# Substitutions in a minibinder against a Rhodobacterales DUF1801 domain-containing protein

Target sequence: MAKTTQKTNATQPTNATQPTQADPRAFCNSVTHPGRREDALRLLDLFSKTTGYAPTMWAPSIIGFGRYHYTYASGREGDHLATGFSPRKANMVVYIMPGYTDFSHILARLGPHKLGKSCLYLGRLSKIDEAVLAELIRAGLEDLATRWAIHPQ

Starting binder sequence: MKEVKDMTFDELEALVNRLVKEGRAREALEILEEYLDYHPENEEARVRAIILNTYLFDQEEKELR

The target was a DUF1801 domain-containing protein from Rhodobacterales, and the binder had 65 residues. The site comprised strand residues such as Tyr72, His80 and Tyr95, a segment near the N-terminus, and loops bearing Arg88, Tyr100 and Lys117. Binder helix 3 supplied most of the starting contacts, while helix 1 reached target Arg76 and Pro13, and helix 2 reached target Lys117.

All structures and all effects on binding described here were computed, not measured. Each candidate was compared with the template, meaning the best design up to that point. Substitutions always refer to the binder.

## L36F

Binder Leu36, in helix 2, rested against target Lys117. The candidate with phenylalanine here ranked lower. The ring only grazed target Tyr100 and Lys117, which suggested that it fitted the lysine less well than the smaller, more flexible leucine.

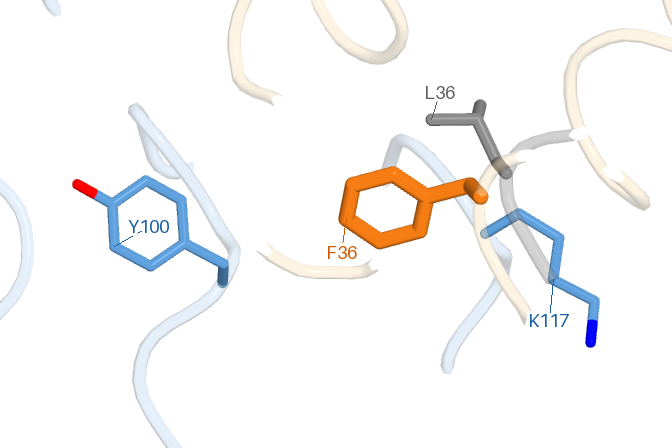
L36F near target Tyr100 and Lys117, with the old side chain gray, the new one orange and target residues blue. The close-ups each come from a single predicted structure, whose polar contacts are dashed; only those that persist from model to model count as bonds in the text.

## V47A

Binder Val47, in helix 3, packed against target His80. The calculation strongly disfavored alanine. Ala47 hardly reached the histidine, and binder Glu43 lost its packing on target Pro98 and Tyr100. Removing two methyl groups probably left this spot underfilled and loosened the neighboring turn.

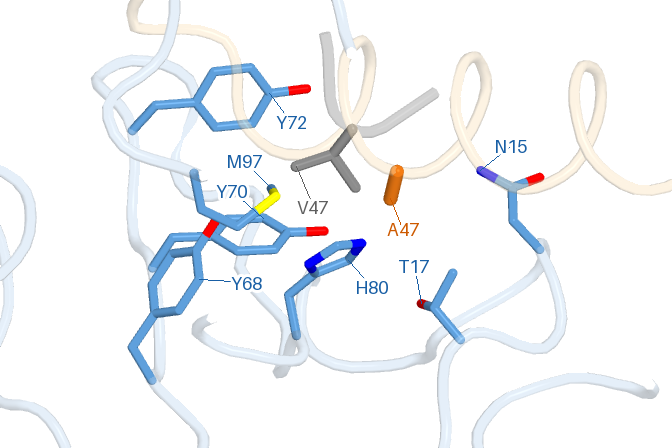
V47A with target Tyr68, Tyr70, Tyr72, His80 and Met97.

## E61I

Near the end of helix 3, binder Glu61 made only marginal contact with target Lys89. Isoleucine ranked lower and formed no lasting contact with the target. The loss may have been electrostatic, since a carboxylate can attract target Arg88 and Lys89 without close packing.

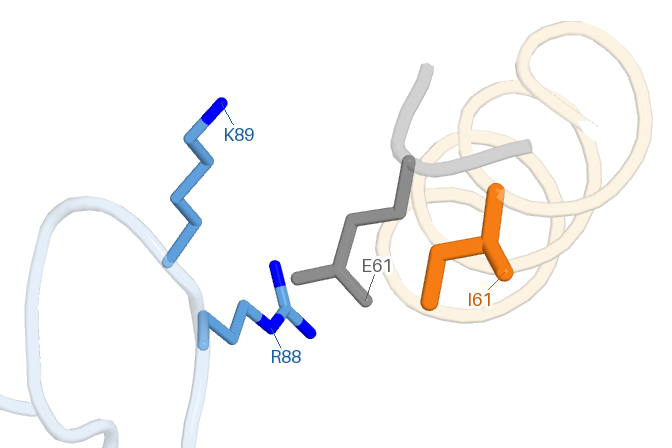
E61I beside target Arg88 and Lys89.

## E33Q

Binder Glu33, in helix 2, lay against target Lys117. Its neutral counterpart, glutamine, was disfavored. The local contact survived, but binder Val20 and Tyr55 both lost their packing on target Pro13. A negative charge beside the lysine was plausibly useful, although the distant losses had no evident cause.

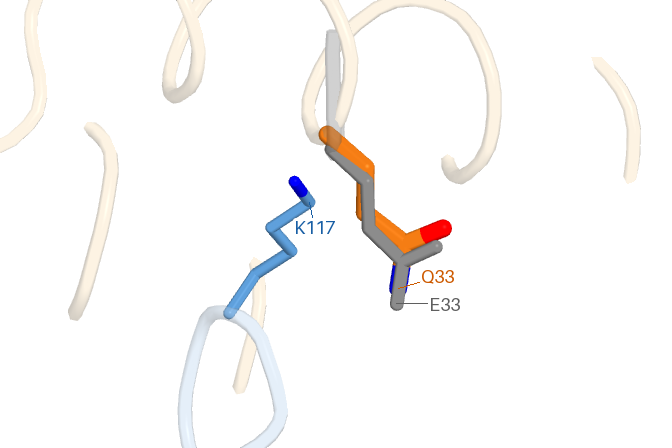
E33Q beside target Lys117.

## A49M

Binder Ala49, in helix 3, just brushed target Ser118. With methionine in its place, the candidate ranked lower. Met49 packed on target Lys117 and Ser118, while binder Val20 lost contact with target Pro13. The longer side chain may have displaced the binder enough to outweigh the added packing.

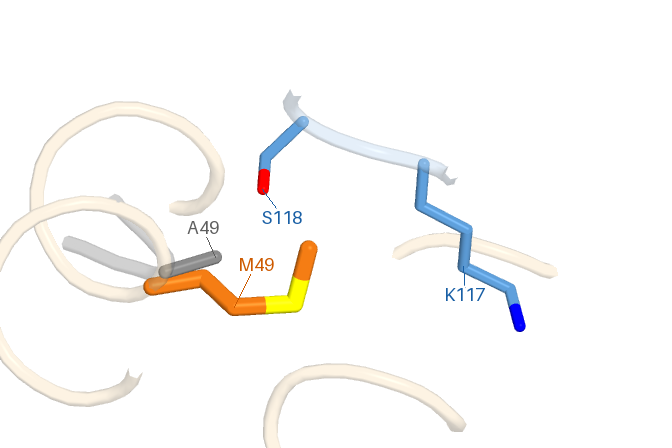
A49M with target Lys117 and Ser118.

## E41K and I51S

Binder Glu41, in the loop before helix 3, packed on target Tyr100, and binder Ile51, within that helix, touched target Asn15 and Ala16. The calculation favored the combination of lysine and serine, and it became the template.

Lys41 remained on the tyrosine, whereas Ser51 retained only the Ala16 contact. Packing of binder Val20 on target Pro13 and of binder Ile50 on target Ser118 was lost. The contacts did not account for the gain, and neither substitution was tested alone.

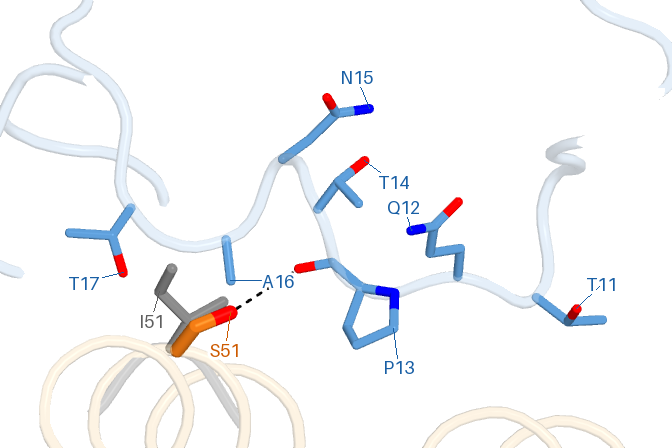
I51S alongside the target segment from Thr11 to Thr17.

## R46W

Binder Arg46, in helix 3, packed on target Gly99, Tyr100 and Ser118 and donated a hydrogen bond to the backbone of target Lys117. Tryptophan ranked lower. It touched all of these residues but lacked the hydrogen bond. Gains elsewhere, including contact between binder Phe57 and target Val93, apparently did not make up for that loss or for the bulk of the indole.

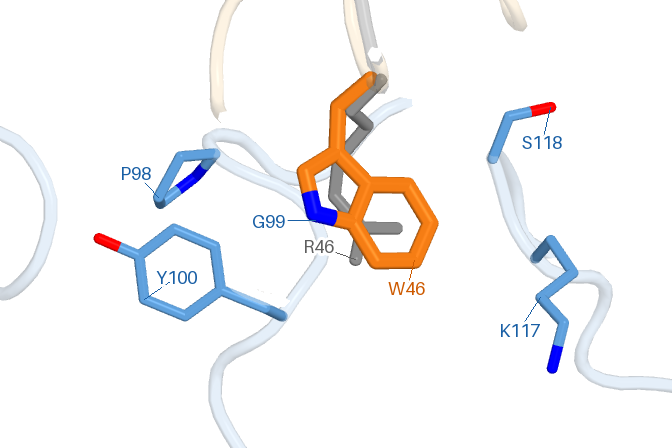
R46W among target Pro98, Gly99, Tyr100, Lys117 and Ser118.

## F9E and R46Y

This candidate changed binder Phe9, which skimmed target Arg76 from helix 1, and Arg46, with its bond to the target Lys117 backbone. The ranking was essentially unchanged, and the template was retained.

Tyr46, like tryptophan, packed without that hydrogen bond. The backbone of Glu9 bonded to target Arg76, binder Glu13 lost its salt bridge to that arginine, and binder Asp58 gained one to target Arg88. Gains and losses may have canceled, but the two substitutions could not be separated.

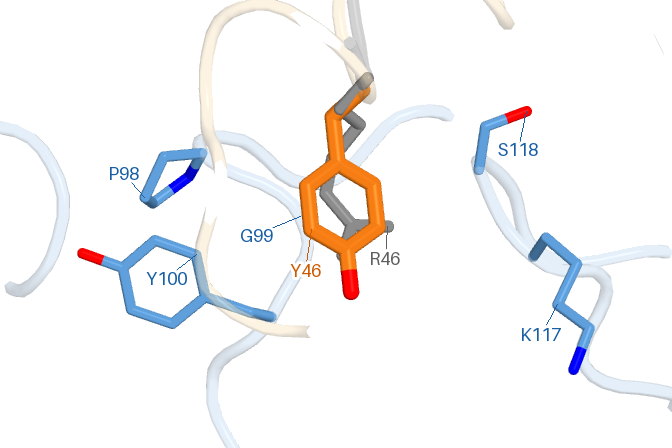
R46Y with target Pro98, Gly99, Tyr100, Lys117 and Ser118.

## K41L

Binder Lys41 lay against target Tyr100 in the template. Leucine was disfavored by the calculation. It made only glancing contact with target Pro98, and binder Glu43 and Arg46 also came away from Tyr100. Both glutamate and lysine had reached the tyrosine, so this loop position seemed better suited to a longer, polar side chain.

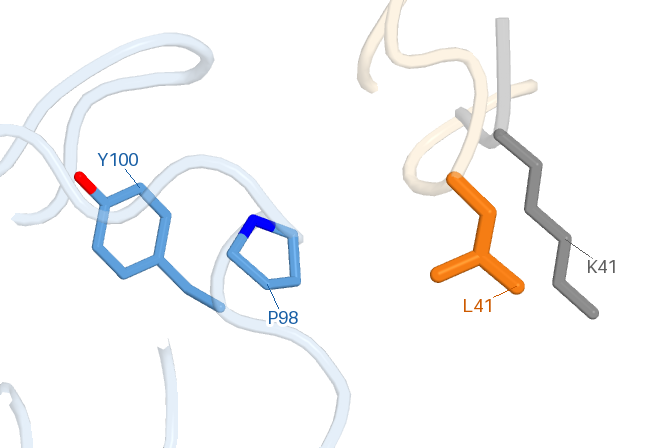
K41L near target Pro98 and Tyr100.

## D37Q and E43L

Binder Asp37, in helix 2, formed a salt bridge with target Lys117. Binder Glu43, early in helix 3, formed another with target Arg147, hydrogen-bonded to Trp148 and packed on Tyr72, Pro98 and Tyr100. Neutralizing both acids gave a lower-ranked candidate.

Gln37 still touched the lysine, and Leu43 settled against target Tyr68, Tyr72, Pro98 and Trp148, with a backbone hydrogen bond to Tyr72. Both salt bridges were gone, a likely cost that could not be assigned to either substitution alone.

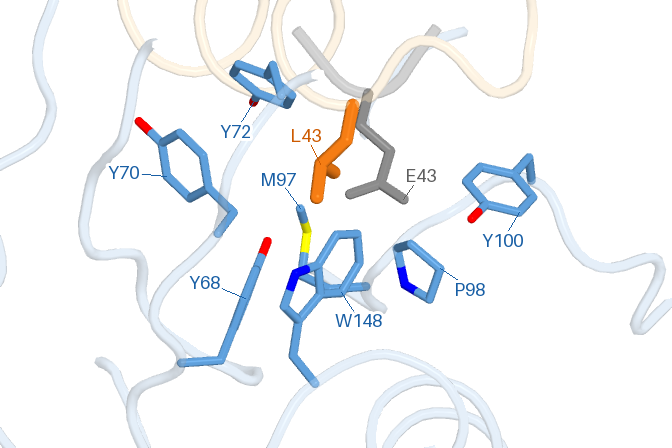
E43L among target Tyr68, Tyr72, Pro98, Tyr100 and Trp148.

## E44Q

Binder Glu44, in helix 3, packed on target Tyr72, hydrogen-bonded to Ser74 and paired with Arg76. The calculation was about indifferent to glutamine, so the template stood. Gln44 packed on target Tyr70 and hydrogen-bonded to Arg76. Binder Glu43 lost its bonds to target Arg147 and Trp148 but gained one to Tyr68, so alternative polar contacts appeared to compensate.

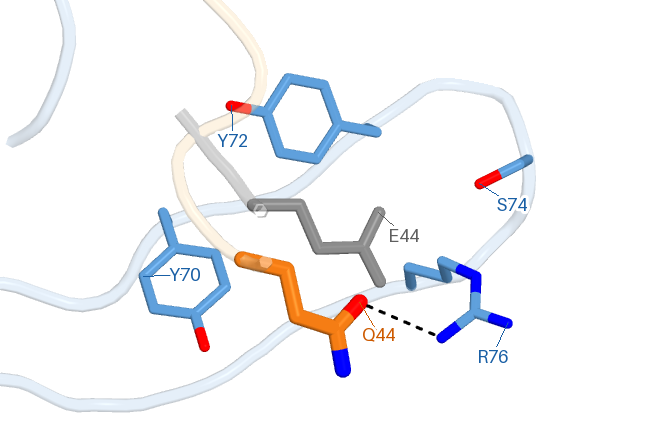
E44Q with target Tyr70, Tyr72, Ser74 and Arg76.

## E33Q and E43R

Here binder Glu33, next to target Lys117, became glutamine, and binder Glu43, the partner of target Arg147, became arginine. The candidate ranked far lower. Gln33 kept its contact, and Arg43 formed a salt bridge with target Asp143 but brought its positive charge close to Arg147. Repulsion was a likely contributor, although E33Q had already been disfavored by itself.

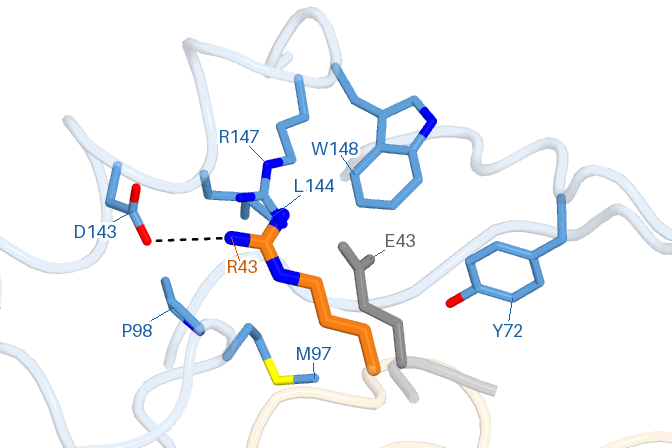
E43R with target Pro98, Asp143, Arg147 and Trp148.

## E43R

Binder Glu43, which bonded to target Arg147 and Trp148, was next changed to arginine alone. This too was strongly disfavored, so the charge reversal was sufficient for a large penalty. Arg43 again paired with target Asp143 while sitting near Arg147, and binder Lys41 and Arg46 lost their packing on target Tyr100. Repulsion and the disturbed tyrosine contacts probably outweighed the new bonds, which included a salt bridge from binder Lys41 to target Asp102.

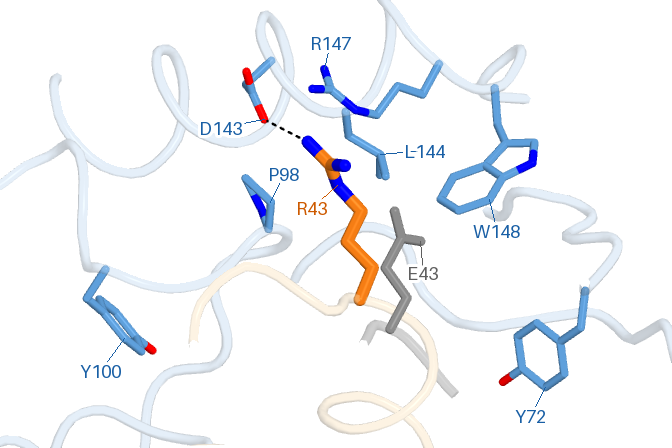
E43R with target Tyr72, Tyr100, Asp143, Arg147 and Trp148.

## D37N and I50H

Binder Asp37 paired with target Lys117, and binder Ile50, midway along helix 3, packed on target Tyr95 and Met97. The candidate carrying asparagine and histidine ranked far lower. No reliable binding arrangement was predicted, so its contacts could not be interpreted. Removing the charge, placing a polar ring on a hydrophobic patch, or both could have been responsible.

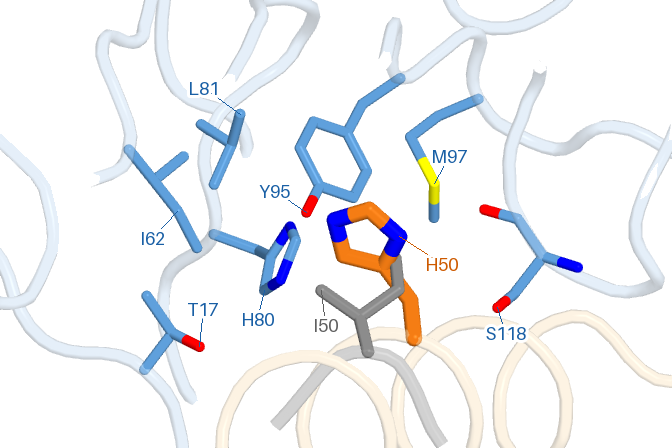
I50H with target Ile62, His80, Tyr95, Met97 and Ser118.

## E44K

Binder Glu44, bonded to target Ser74 and Arg76, was replaced with lysine. The candidate ranked about level with the template and was not carried forward. The binder shifted, leaving Lys44 against target Tyr70 and binder Glu43 bonded to target Tyr68 instead of Arg147. Together with E44Q, this suggested that the interface could rearrange to do without an acid at position 44.

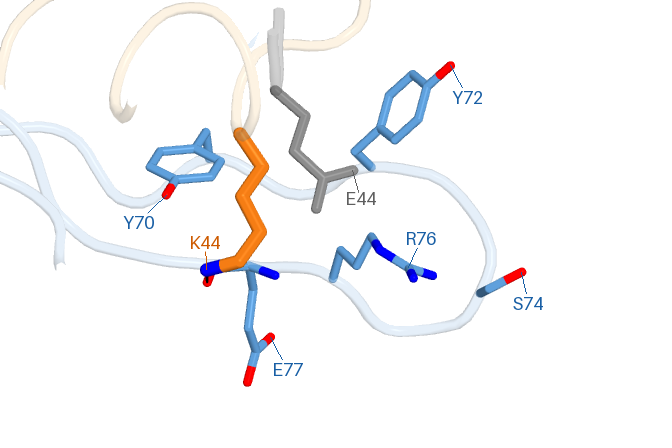
E44K near target Tyr70, Tyr72, Ser74, Arg76 and Glu77.

## Y55I

Binder Tyr55, in helix 3, had no persistent target contact in this template. Isoleucine made no appreciable difference to the ranking, and tyrosine was kept. Ile55 packed on target Ala16, and binder Ile50 regained contact with target Ser118, but these additions were apparently too minor to matter.

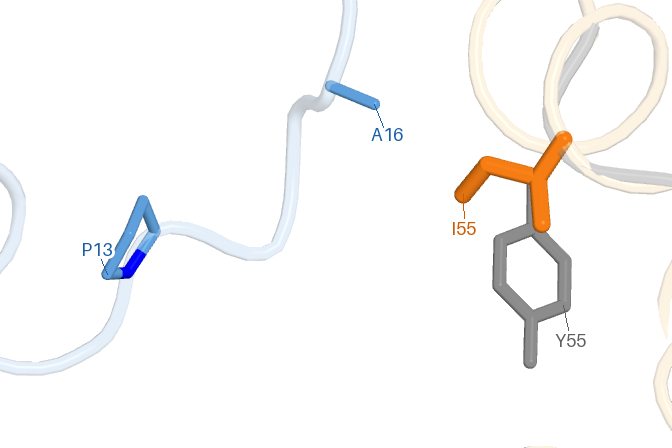
Y55I near target Pro13 and Ala16.

## I50T

Binder Ile50, packed on target Tyr95 and Met97, was changed to the smaller, polar threonine. The calculation strongly disfavored it. Thr50 kept the tyrosine contact and hydrogen-bonded to the backbone of target Ser118, but no longer packed on Met97. Binder Ser51 and Thr54 also gained hydrogen bonds, to target Thr17 and Tyr95 respectively. These bonds seemingly could not replace hydrophobic packing, a reading consistent with the histidine candidate.

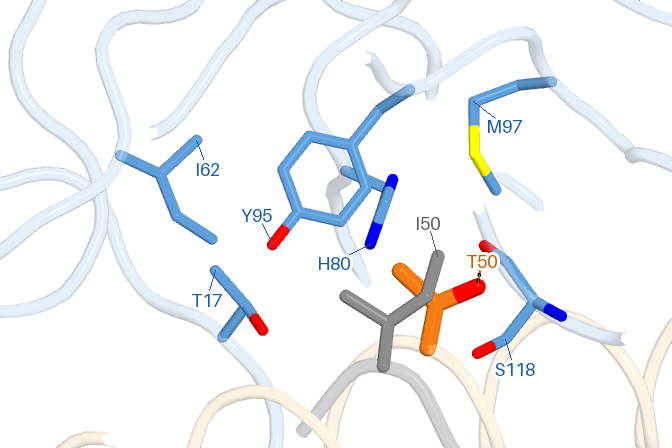
I50T among target Thr17, Ile62, His80, Tyr95, Met97 and Ser118.

## V47I

Binder Val47, which packed on target His80, was lengthened by one carbon to isoleucine. The candidate ranked higher and became the template. Ile47 kept the histidine contact and also reached target Tyr70 and Tyr72. Given the large penalty for alanine, the simplest explanation was that isoleucine filled this aromatic pocket more completely.

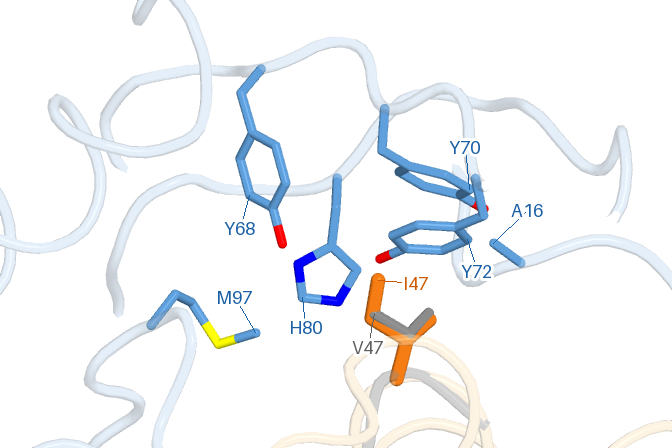
V47I with target Tyr68, Tyr70, Tyr72, His80 and Met97.

## T54N

Binder Thr54, in helix 3, rested on target Ile62. Asparagine was favored by the calculation and was carried forward. Asn54 preserved that packing and hydrogen-bonded to target Arg88. Binder Asn53 switched its hydrogen bond from Arg88 to target Tyr121, and binder Phe57 gained packing on target Val93 and Tyr121, although binder Asp58 lost its bond to target Ser61. The longer reach of the amide probably allowed this end of the helix to seat better.

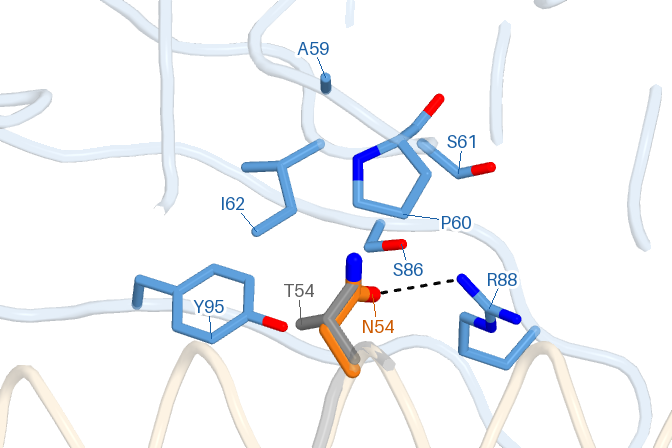
T54N with target Ser61, Ile62, Ser86, Arg88 and Tyr95.

## The final design

Final binder sequence: MKEVKDMTFDELEALVNRLVKEGRAREALEILEEYLDYHPKNEEARIRAISLNNYLFDQEEKELR

The best design carried E41K, I51S, V47I and T54N. It ranked far higher than the starting binder, and its interface was predicted with confidence.

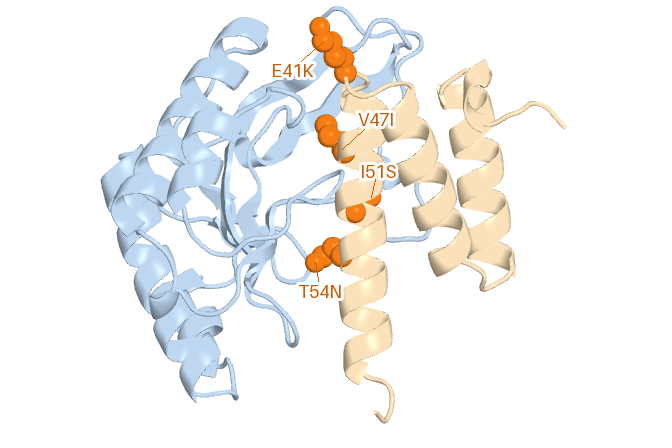
The final complex, with the target pale blue, the binder pale orange and the side chains that differ from the start as orange spheres.

## What the predictions favored at this site

Binder helix 3 carried the predicted interface, with hydrophobic anchors at positions 47 and 50. The predictions favored isoleucine at both, the first against target Tyr70, Tyr72 and His80 and the second against target Tyr95 and Met97. Shrinking the first, or making the second smaller and polar, brought large penalties.

Around these anchors, the predictions favored polar partners for the target's basic residues. In the binder, these were Glu43 facing target Arg147, Asn54 and Glu61 near target Arg88 and Lys89, and Glu33 and probably Asp37 beside target Lys117. Binder Arg46, which bonded to the Lys117 backbone, was preferred to tryptophan, and Lys41 on target Tyr100 was preferred to leucine. Serine at binder position 51 was supported only in combination with Lys41, while positions 44 and 55 tolerated the alternatives tried.

The calculation argued against a positive charge at binder position 43, extra bulk at 36 or 49, and trading the hydrophobic packing at 50 for hydrogen bonds.